# Redesigning a minibinder for a Mammaliicoccus universal stress protein

The target is a universal stress protein from Mammaliicoccus: MFKRILLAYDLNLQIDVFIYELEKLTSMDKTKITLFHVISQKELEQSVRYKGIHLEVLIENKKKNLNTLVSILEKSGFECDLKIGRGDIIKEIIKESNNDTYDLIILGNKKANSEIKNILGSVTHKISKISTLPILIIKEK

The starting design is a 67-residue minibinder: DNFFLYNGFVVFMLSDDIIGQVPYSTKEAIKESKKTLRFYKKIAKKNGWSTKSIDASLKYLDELEKQ

This is the structural model for those sequences.
Amino acid sequence: MFKRILLAYDLNLQIDVFIYELEKLTSMDKTKITLFHVISQKELEQSVRYKGIHLEVLIENKKKNLNTLVSILEKSGFECDLKIGRGDIIKEIIKESNNDTYDLIILGNKKANSEIKNILGSVTHKISKISTLPILIIKEK
Amino acid sequence: DNFFLYNGFVVFMLSDDIIGQVPYSTKEAIKESKKTLRFYKKIAKKNGWSTKSIDASLKYLDELEKQ
């Protein structure tokens, strides 16, 4: 039974898809989930450099939006917290996976096509080569 | 096949919507990957999911151990 899950969350995915699958993978009352979002280097450049948004404001706005999702996960029965990284998505996910006692990494993949090779030829593939933890990839329908 | 090989991993379907992968490059990796696959097989059975992909992956790893 997985007890400490790192959920690497992309804001383009629907949280209800993850909740549905999580309920099949583990027991809600015995599992803690860290909802982990990385603000990409591209987004940092667009928000800070081009729009003049202060980094602290960008991070705080991300926290507000993501705390709504934490509340939804908690209503479903999961203990949940939120962490935000910034910069290189792969490096940040690996760093966080080593920063706590996680036993599973869950990745979501935004739907561009349904072929497994396309899913694995992306960020998820690179994380899989470096990670020491089991990895499951939830397909978006 | 119900699984395939990709960049040092056996890639398998845990369900229609969940993809898993396990390493196989060393004897230690094979041993640990078989334990992980047996655990996933229990999850699949509990949820009424096909175990064909997991079973094929286990068979492949068993064959590698015999080398």

All structures and binding outcomes here are computed predictions, and none has been measured.

Round 1. Bottom line on D17E/I18V: much poorer predicted binding. In the starting binder, loop residue Asp17 forms a salt bridge with target Lys141 and a backbone hydrogen bond with Lys139, while Ile18, on the third strand, rests against target Glu21, Leu25 and Leu136. Lengthening the acid and shrinking its neighbor could disturb both patches, but the variant cannot be placed reliably, so the cause is uncertain.

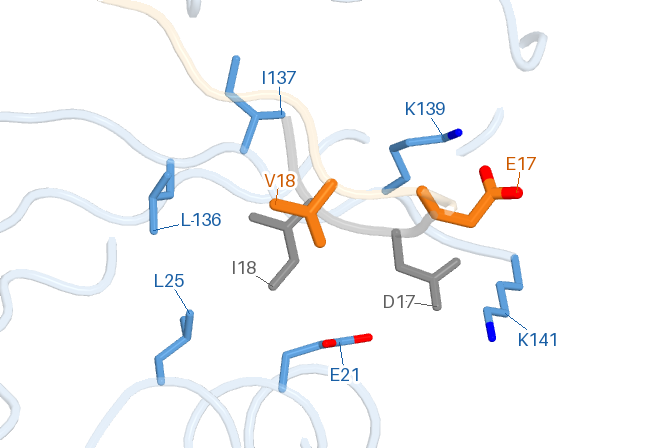
D17E/I18V overlaid on the earlier pose near Glu21, Leu25, Leu136 and Lys141, with old side chains gray, new ones orange and target residues blue. These views use one predicted model apiece and draw its polar contacts as dashes; the description keeps to bonds found in a majority of the models.

Round 2. N7L/F9I in the binder is predicted to weaken binding sharply. Loop residue Asn7 hydrogen-bonds to target His125, and Phe9, on the second strand, lies against target Ser128 and Lys129. Leucine cannot make that side-chain bond, and isoleucine lacks the broad ring. With no trustworthy model of the complex, either loss could be responsible.

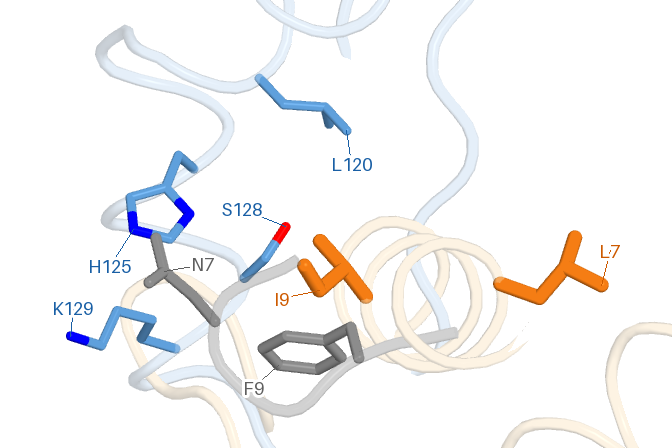
N7L/F9I overlaid on the earlier pose beside target His125, Ser128 and Lys129.

Round 3. As far as predicted binding goes, D17F/I18T is detrimental. Binder Phe17 keeps the backbone bond to target Lys139 but gives up the Lys141 salt bridge. Thr18 hydrogen-bonds to target Glu21, as binder Ser15 now does, yet loses touch with Leu25. The new polar contacts apparently fail to repay the lost charge pair and hydrophobic cover.

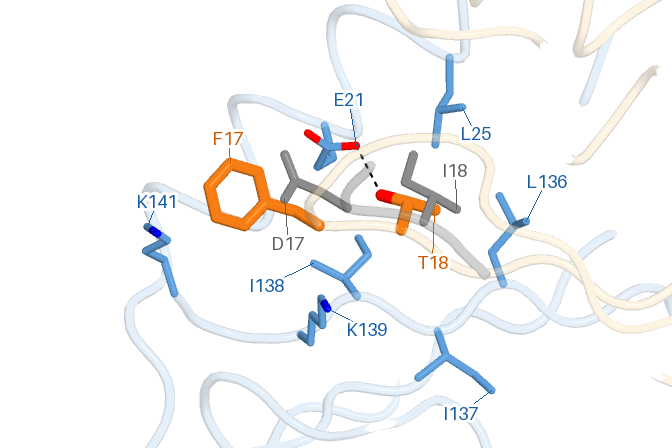
D17F/I18T with target Glu21, Leu25, Leu136, Lys139 and Lys141.

Round 4. The binder with F39K should bind more tightly than the starting design, by the prediction. In the binder's helix, Phe39 touches target Met1 and Phe2, whereas lysine touches only Phe2. Meanwhile, binder Thr36 reaches target Pro134 and Ile43 reaches Phe2, so removing the ring may let the helix settle more snugly. F39K is carried forward.

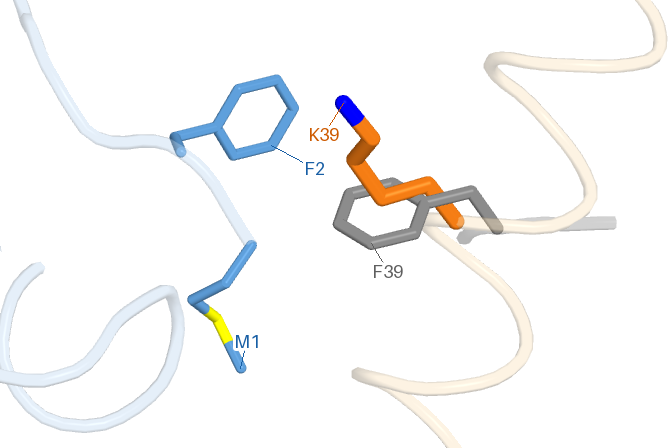
F39K beside target Met1 and Phe2.

Round 5. Bottom line on I18M/T36I: poorer predicted binding. Binder Met18 reaches target Ile138 but abandons isoleucine's contacts with Glu21, Leu25 and Leu136. In the helix, Ile36 meets target Pro134 just as threonine does. The lost contacts may matter, though the paired substitutions cannot be separated here.

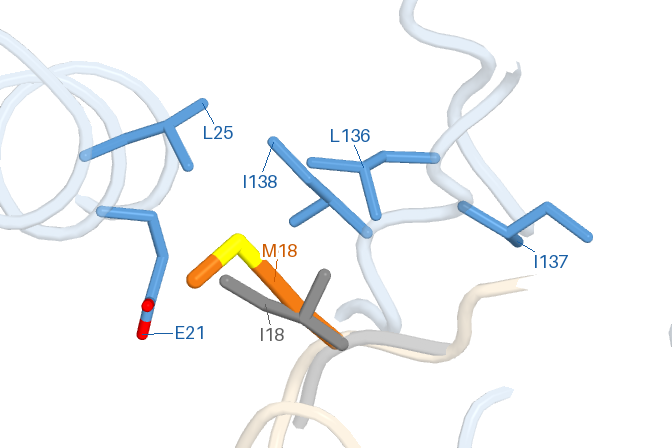
I18M among target Glu21, Leu25, Leu136 and Ile138.

Round 6. T36I alone is expected to weaken binding. The more hydrophobic side chain adds target Phe2 to its Pro134 contact, and binder Gln21 gains a backbone bond to target Ile135. However, binder Phe9, Val11 and Leu14 lose contact with target Lys129, Leu120 and Leu136, respectively. A local gain seems to come at the second strand's expense.

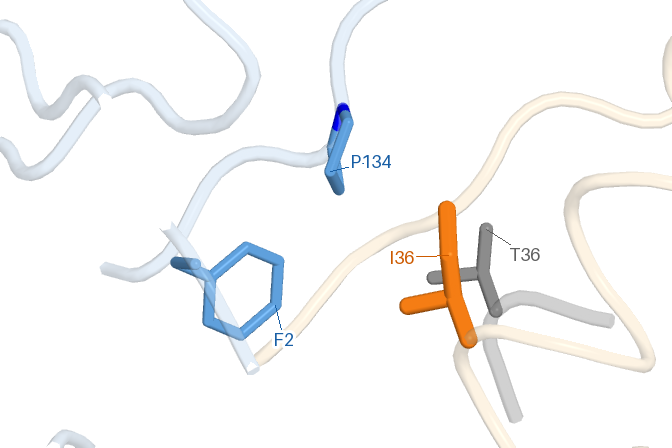
T36I next to target Phe2 and Pro134.

Round 7. For predicted binding, F4M/K39A is strongly detrimental. Phe4, on the binder's first strand, has no consistent target contact in the best design so far, while Lys39 leans on target Phe2. Alanine may be too short to do the same, and Phe4 may support the binder's own fold, but no dependable pose emerges to test either idea.

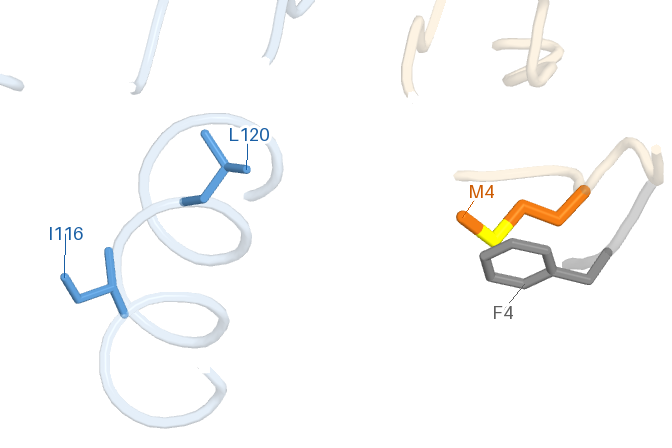
F4M near target Ile116 and Leu120.

Round 8. The binder with F4Y/Y40Q is predicted to bind far less tightly than the best design so far. Binder Tyr40, in the helix, covers target Phe2 and Leu136, a greasy patch that polar glutamine should suit less well. The placement is unreliable, however, and the added hydroxyl at binder position 4 could also contribute.

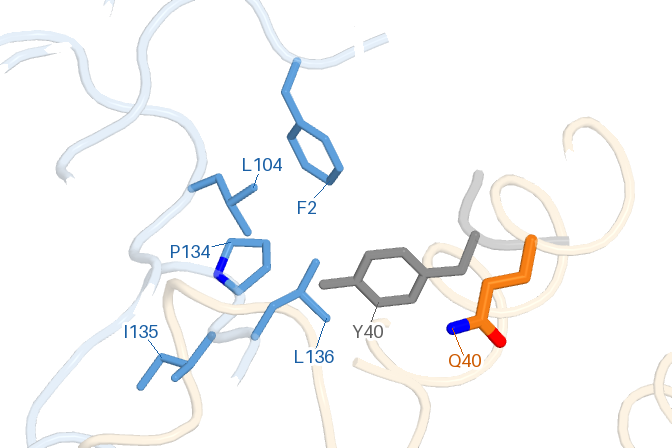
Y40Q overlaid on the earlier pose near target Phe2, Leu104 and Leu136.

Round 9. Bottom line on I19V/Y40R: much poorer predicted binding. Binder Ile19 pairs its backbone with target Ile137 and nestles against Ile116, Ile119 and Lys139. Valine offers less bulk there, while arginine brings a charge to Tyr40's hydrophobic patch. Both are plausible liabilities, but the modelled complex is too uncertain to choose between them.

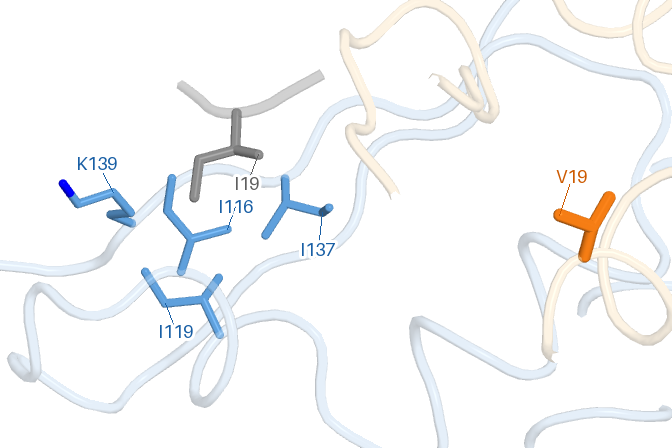
I19V overlaid on the earlier pose among target Ile116, Ile119, Ile137 and Lys139.

Round 10. I18F/S25N lowers the binder's predicted affinity. The new ring keeps isoleucine's partners and adds the target's own Phe18, along with Leu22, Ile106 and Ile138. Binder loop position 25 stays off the target with either residue. The contacts do not explain the decline, though the rigid ring might strain the fit or asparagine might unsettle the loop.

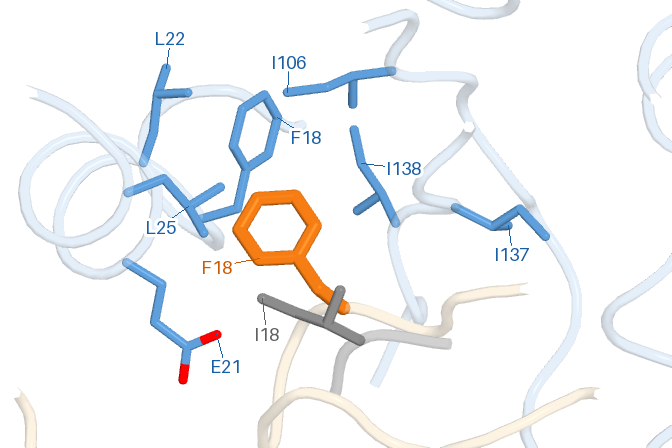
I18F surrounded by target Phe18, Glu21, Leu22, Leu25, Ile106 and Ile138.

Round 11. As far as predicted binding goes, F4D/N47K is very detrimental. Binder Asn47, in the helix, hydrogen-bonds to the backbone of target Lys24. Lysine keeps the contact but loses the bond, and brings like charges together. Binder Asp4 only grazes target Ile116, a poor partner for an acid. Either change could account for the drop.

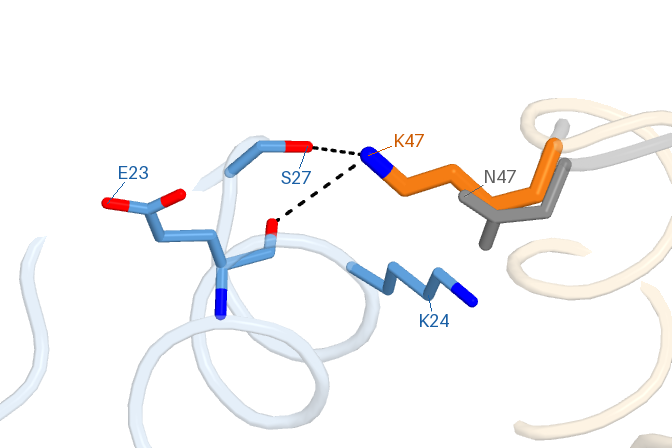
N47K near target Glu23, Lys24 and Ser27.

Round 12. The binder with Y6E is expected to bind about as tightly as the best design so far. Tyrosine and glutamate both touch target Leu120 from the binder's first strand, suggesting that this contact needs no aromatic ring. The substitution is not kept.

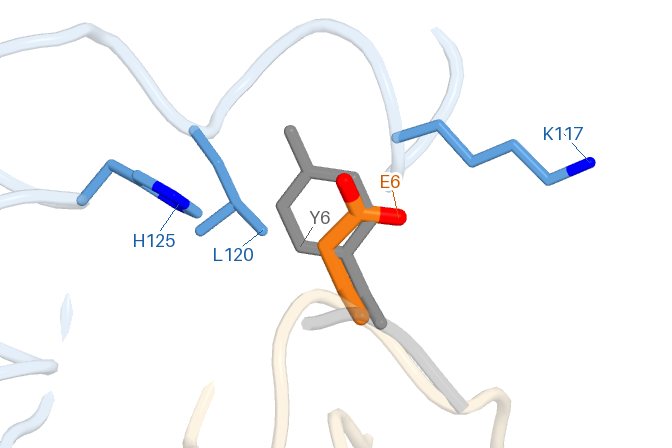
Y6E with target Lys117, Leu120 and His125.

Round 13. Bottom line on Y6E/Q21M: improved predicted binding. Binder Glu6 now turns from target Leu120 to hydrogen-bond with His125. On the third strand, Met21 gives up glutamine's bond to target Ser128 but lies against Ile135 and pairs with its backbone. Binder Phe9 also reaches Ile135. Since Y6E alone is neutral, methionine's fit to this hydrophobic spot probably drives the gain, perhaps with help from Glu6. Both substitutions are kept.

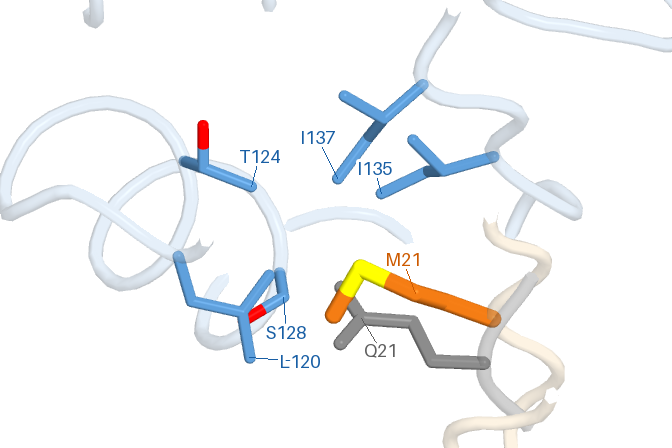
Q21M beside target Leu120, Ser128, Ile135 and Ile137.

Round 14. Y40W/W49H leaves predicted binding about as it is. Binder Trp40 retains target Phe2 and Leu136 and extends to Leu104. In the loop after the helix, His49 only brushes target Lys24, against which tryptophan sits, and binder Asn47 loses its bond to that residue. Gains and losses may cancel, and neither substitution is kept.

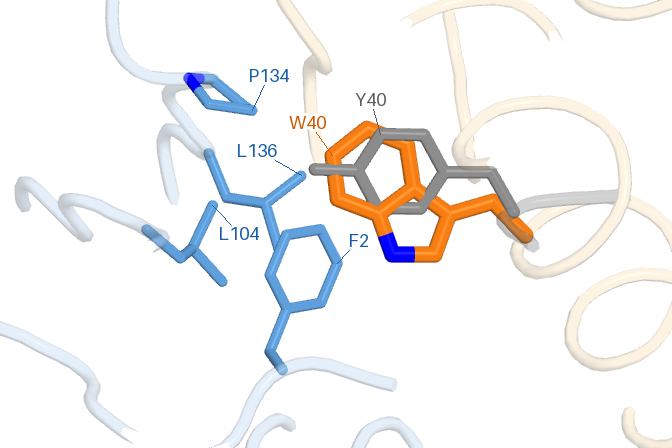
Y40W with target Phe2, Leu104, Pro134 and Leu136.

Round 15. For predicted binding, I18M/T36I is beneficial on the current background. Binder Met18 now reaches target Ile138 while retaining Glu21, Leu25 and Leu136, and Ile36 keeps threonine's contacts with Phe2 and Pro134. Binder Phe9 spreads onto target Thr132 and Leu133, and Pro23 meets Pro134, although Leu14 and Tyr40 leave Leu136. This same pair fares worse in round 5, so Y6E/Q21M may have reseated the binder in a way that accommodates it. Both substitutions are carried forward.

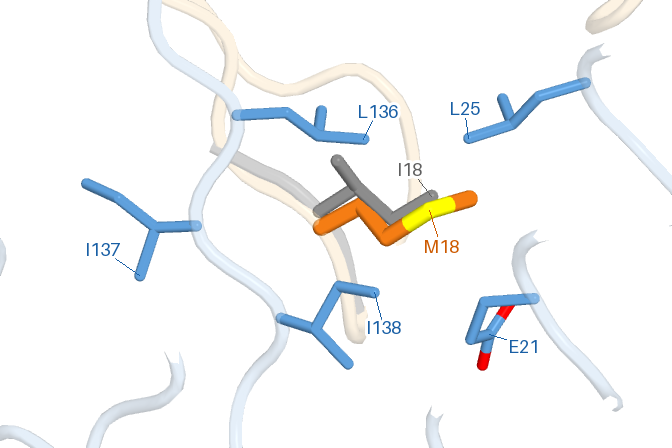
I18M with target Glu21, Leu25, Leu136, Ile137 and Ile138.

Round 16. The binder with F9T is predicted to bind far less tightly than the best design so far. Binder Phe9 spans target Ser128, Ser131, Thr132, Leu133 and Ile135. Threonine replaces all that with a hydrogen bond to the Ser128 backbone, and binder Asn7 loses its backbone bond to target His125. This lone substitution suggests that the ring's broad coverage is hard to replace.

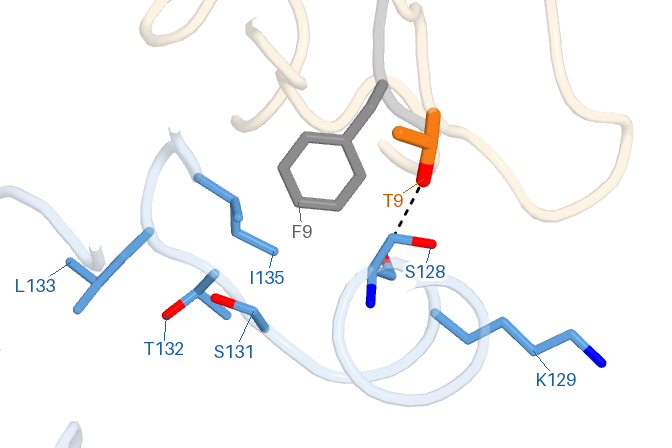
F9T beside target Ser128, Ser131, Thr132, Leu133 and Ile135.

Round 17. Bottom line on D17E/Y40R: much poorer predicted binding. Binder Asp17 pairs with target Lys141 while lying near the like-charged Glu21, so a longer acid might upset that balance. Arginine removes the Tyr40 ring from target Met1 and Phe2. The variant has no convincing pose, and neither substitution is tested alone.

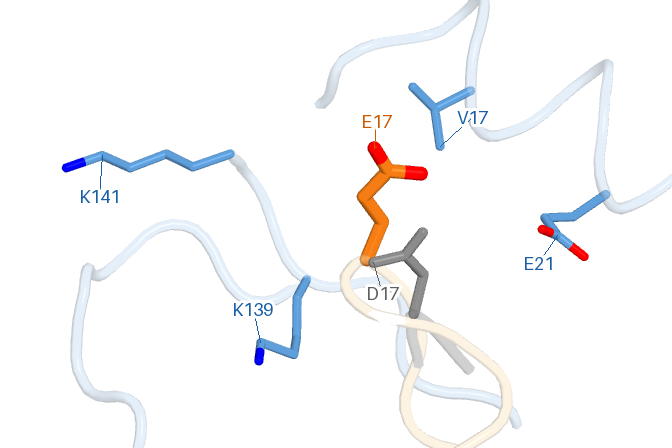
D17E near target Val17, Glu21, Lys139 and Lys141.

The best design overall comes from round 15 and carries Y6E/I18M/Q21M/T36I/F39K. It has a confidently modelled interface and is predicted to bind far better than the start.

Its sequence is: DNFFLENGFVVFMLSDDMIGMVPYSTKEAIKESKKILRKYKKIAKKNGWSTKSIDASLKYLDELEKQ

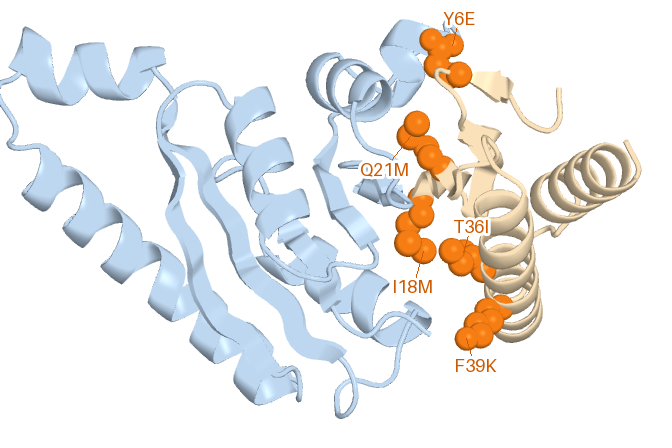
The final complex, with the target pale blue, the binder pale orange and side chains that differ from the start shown as orange spheres.

So what does this target want? The predictions favor a binder strand that pairs with the backbone of target Ile135, Ile137 and Lys139, flanked by hydrophobic side chains: Ile19 toward target Ile119, Met21 toward Leu120 and Ile135, and Met18 toward Leu25 and Ile138. The I18M/T36I pair pays off only once Y6E/Q21M is in place.

Around that strand, they favor a broad ring at binder position 9, hydrogen-bonding residues at 6 and 7 for target His125 and Ser128, and aspartate at 17 for Lys141. Near target Met1 and Phe2, the helix does best with lysine at 39 and an aromatic residue at 40.

The clearest thing to avoid is a small polar residue at binder position 9. Replacing Phe4 or Asp17, shrinking Ile18 or Ile19, and putting glutamine or arginine at 40 also look risky, though that evidence comes only from paired substitutions.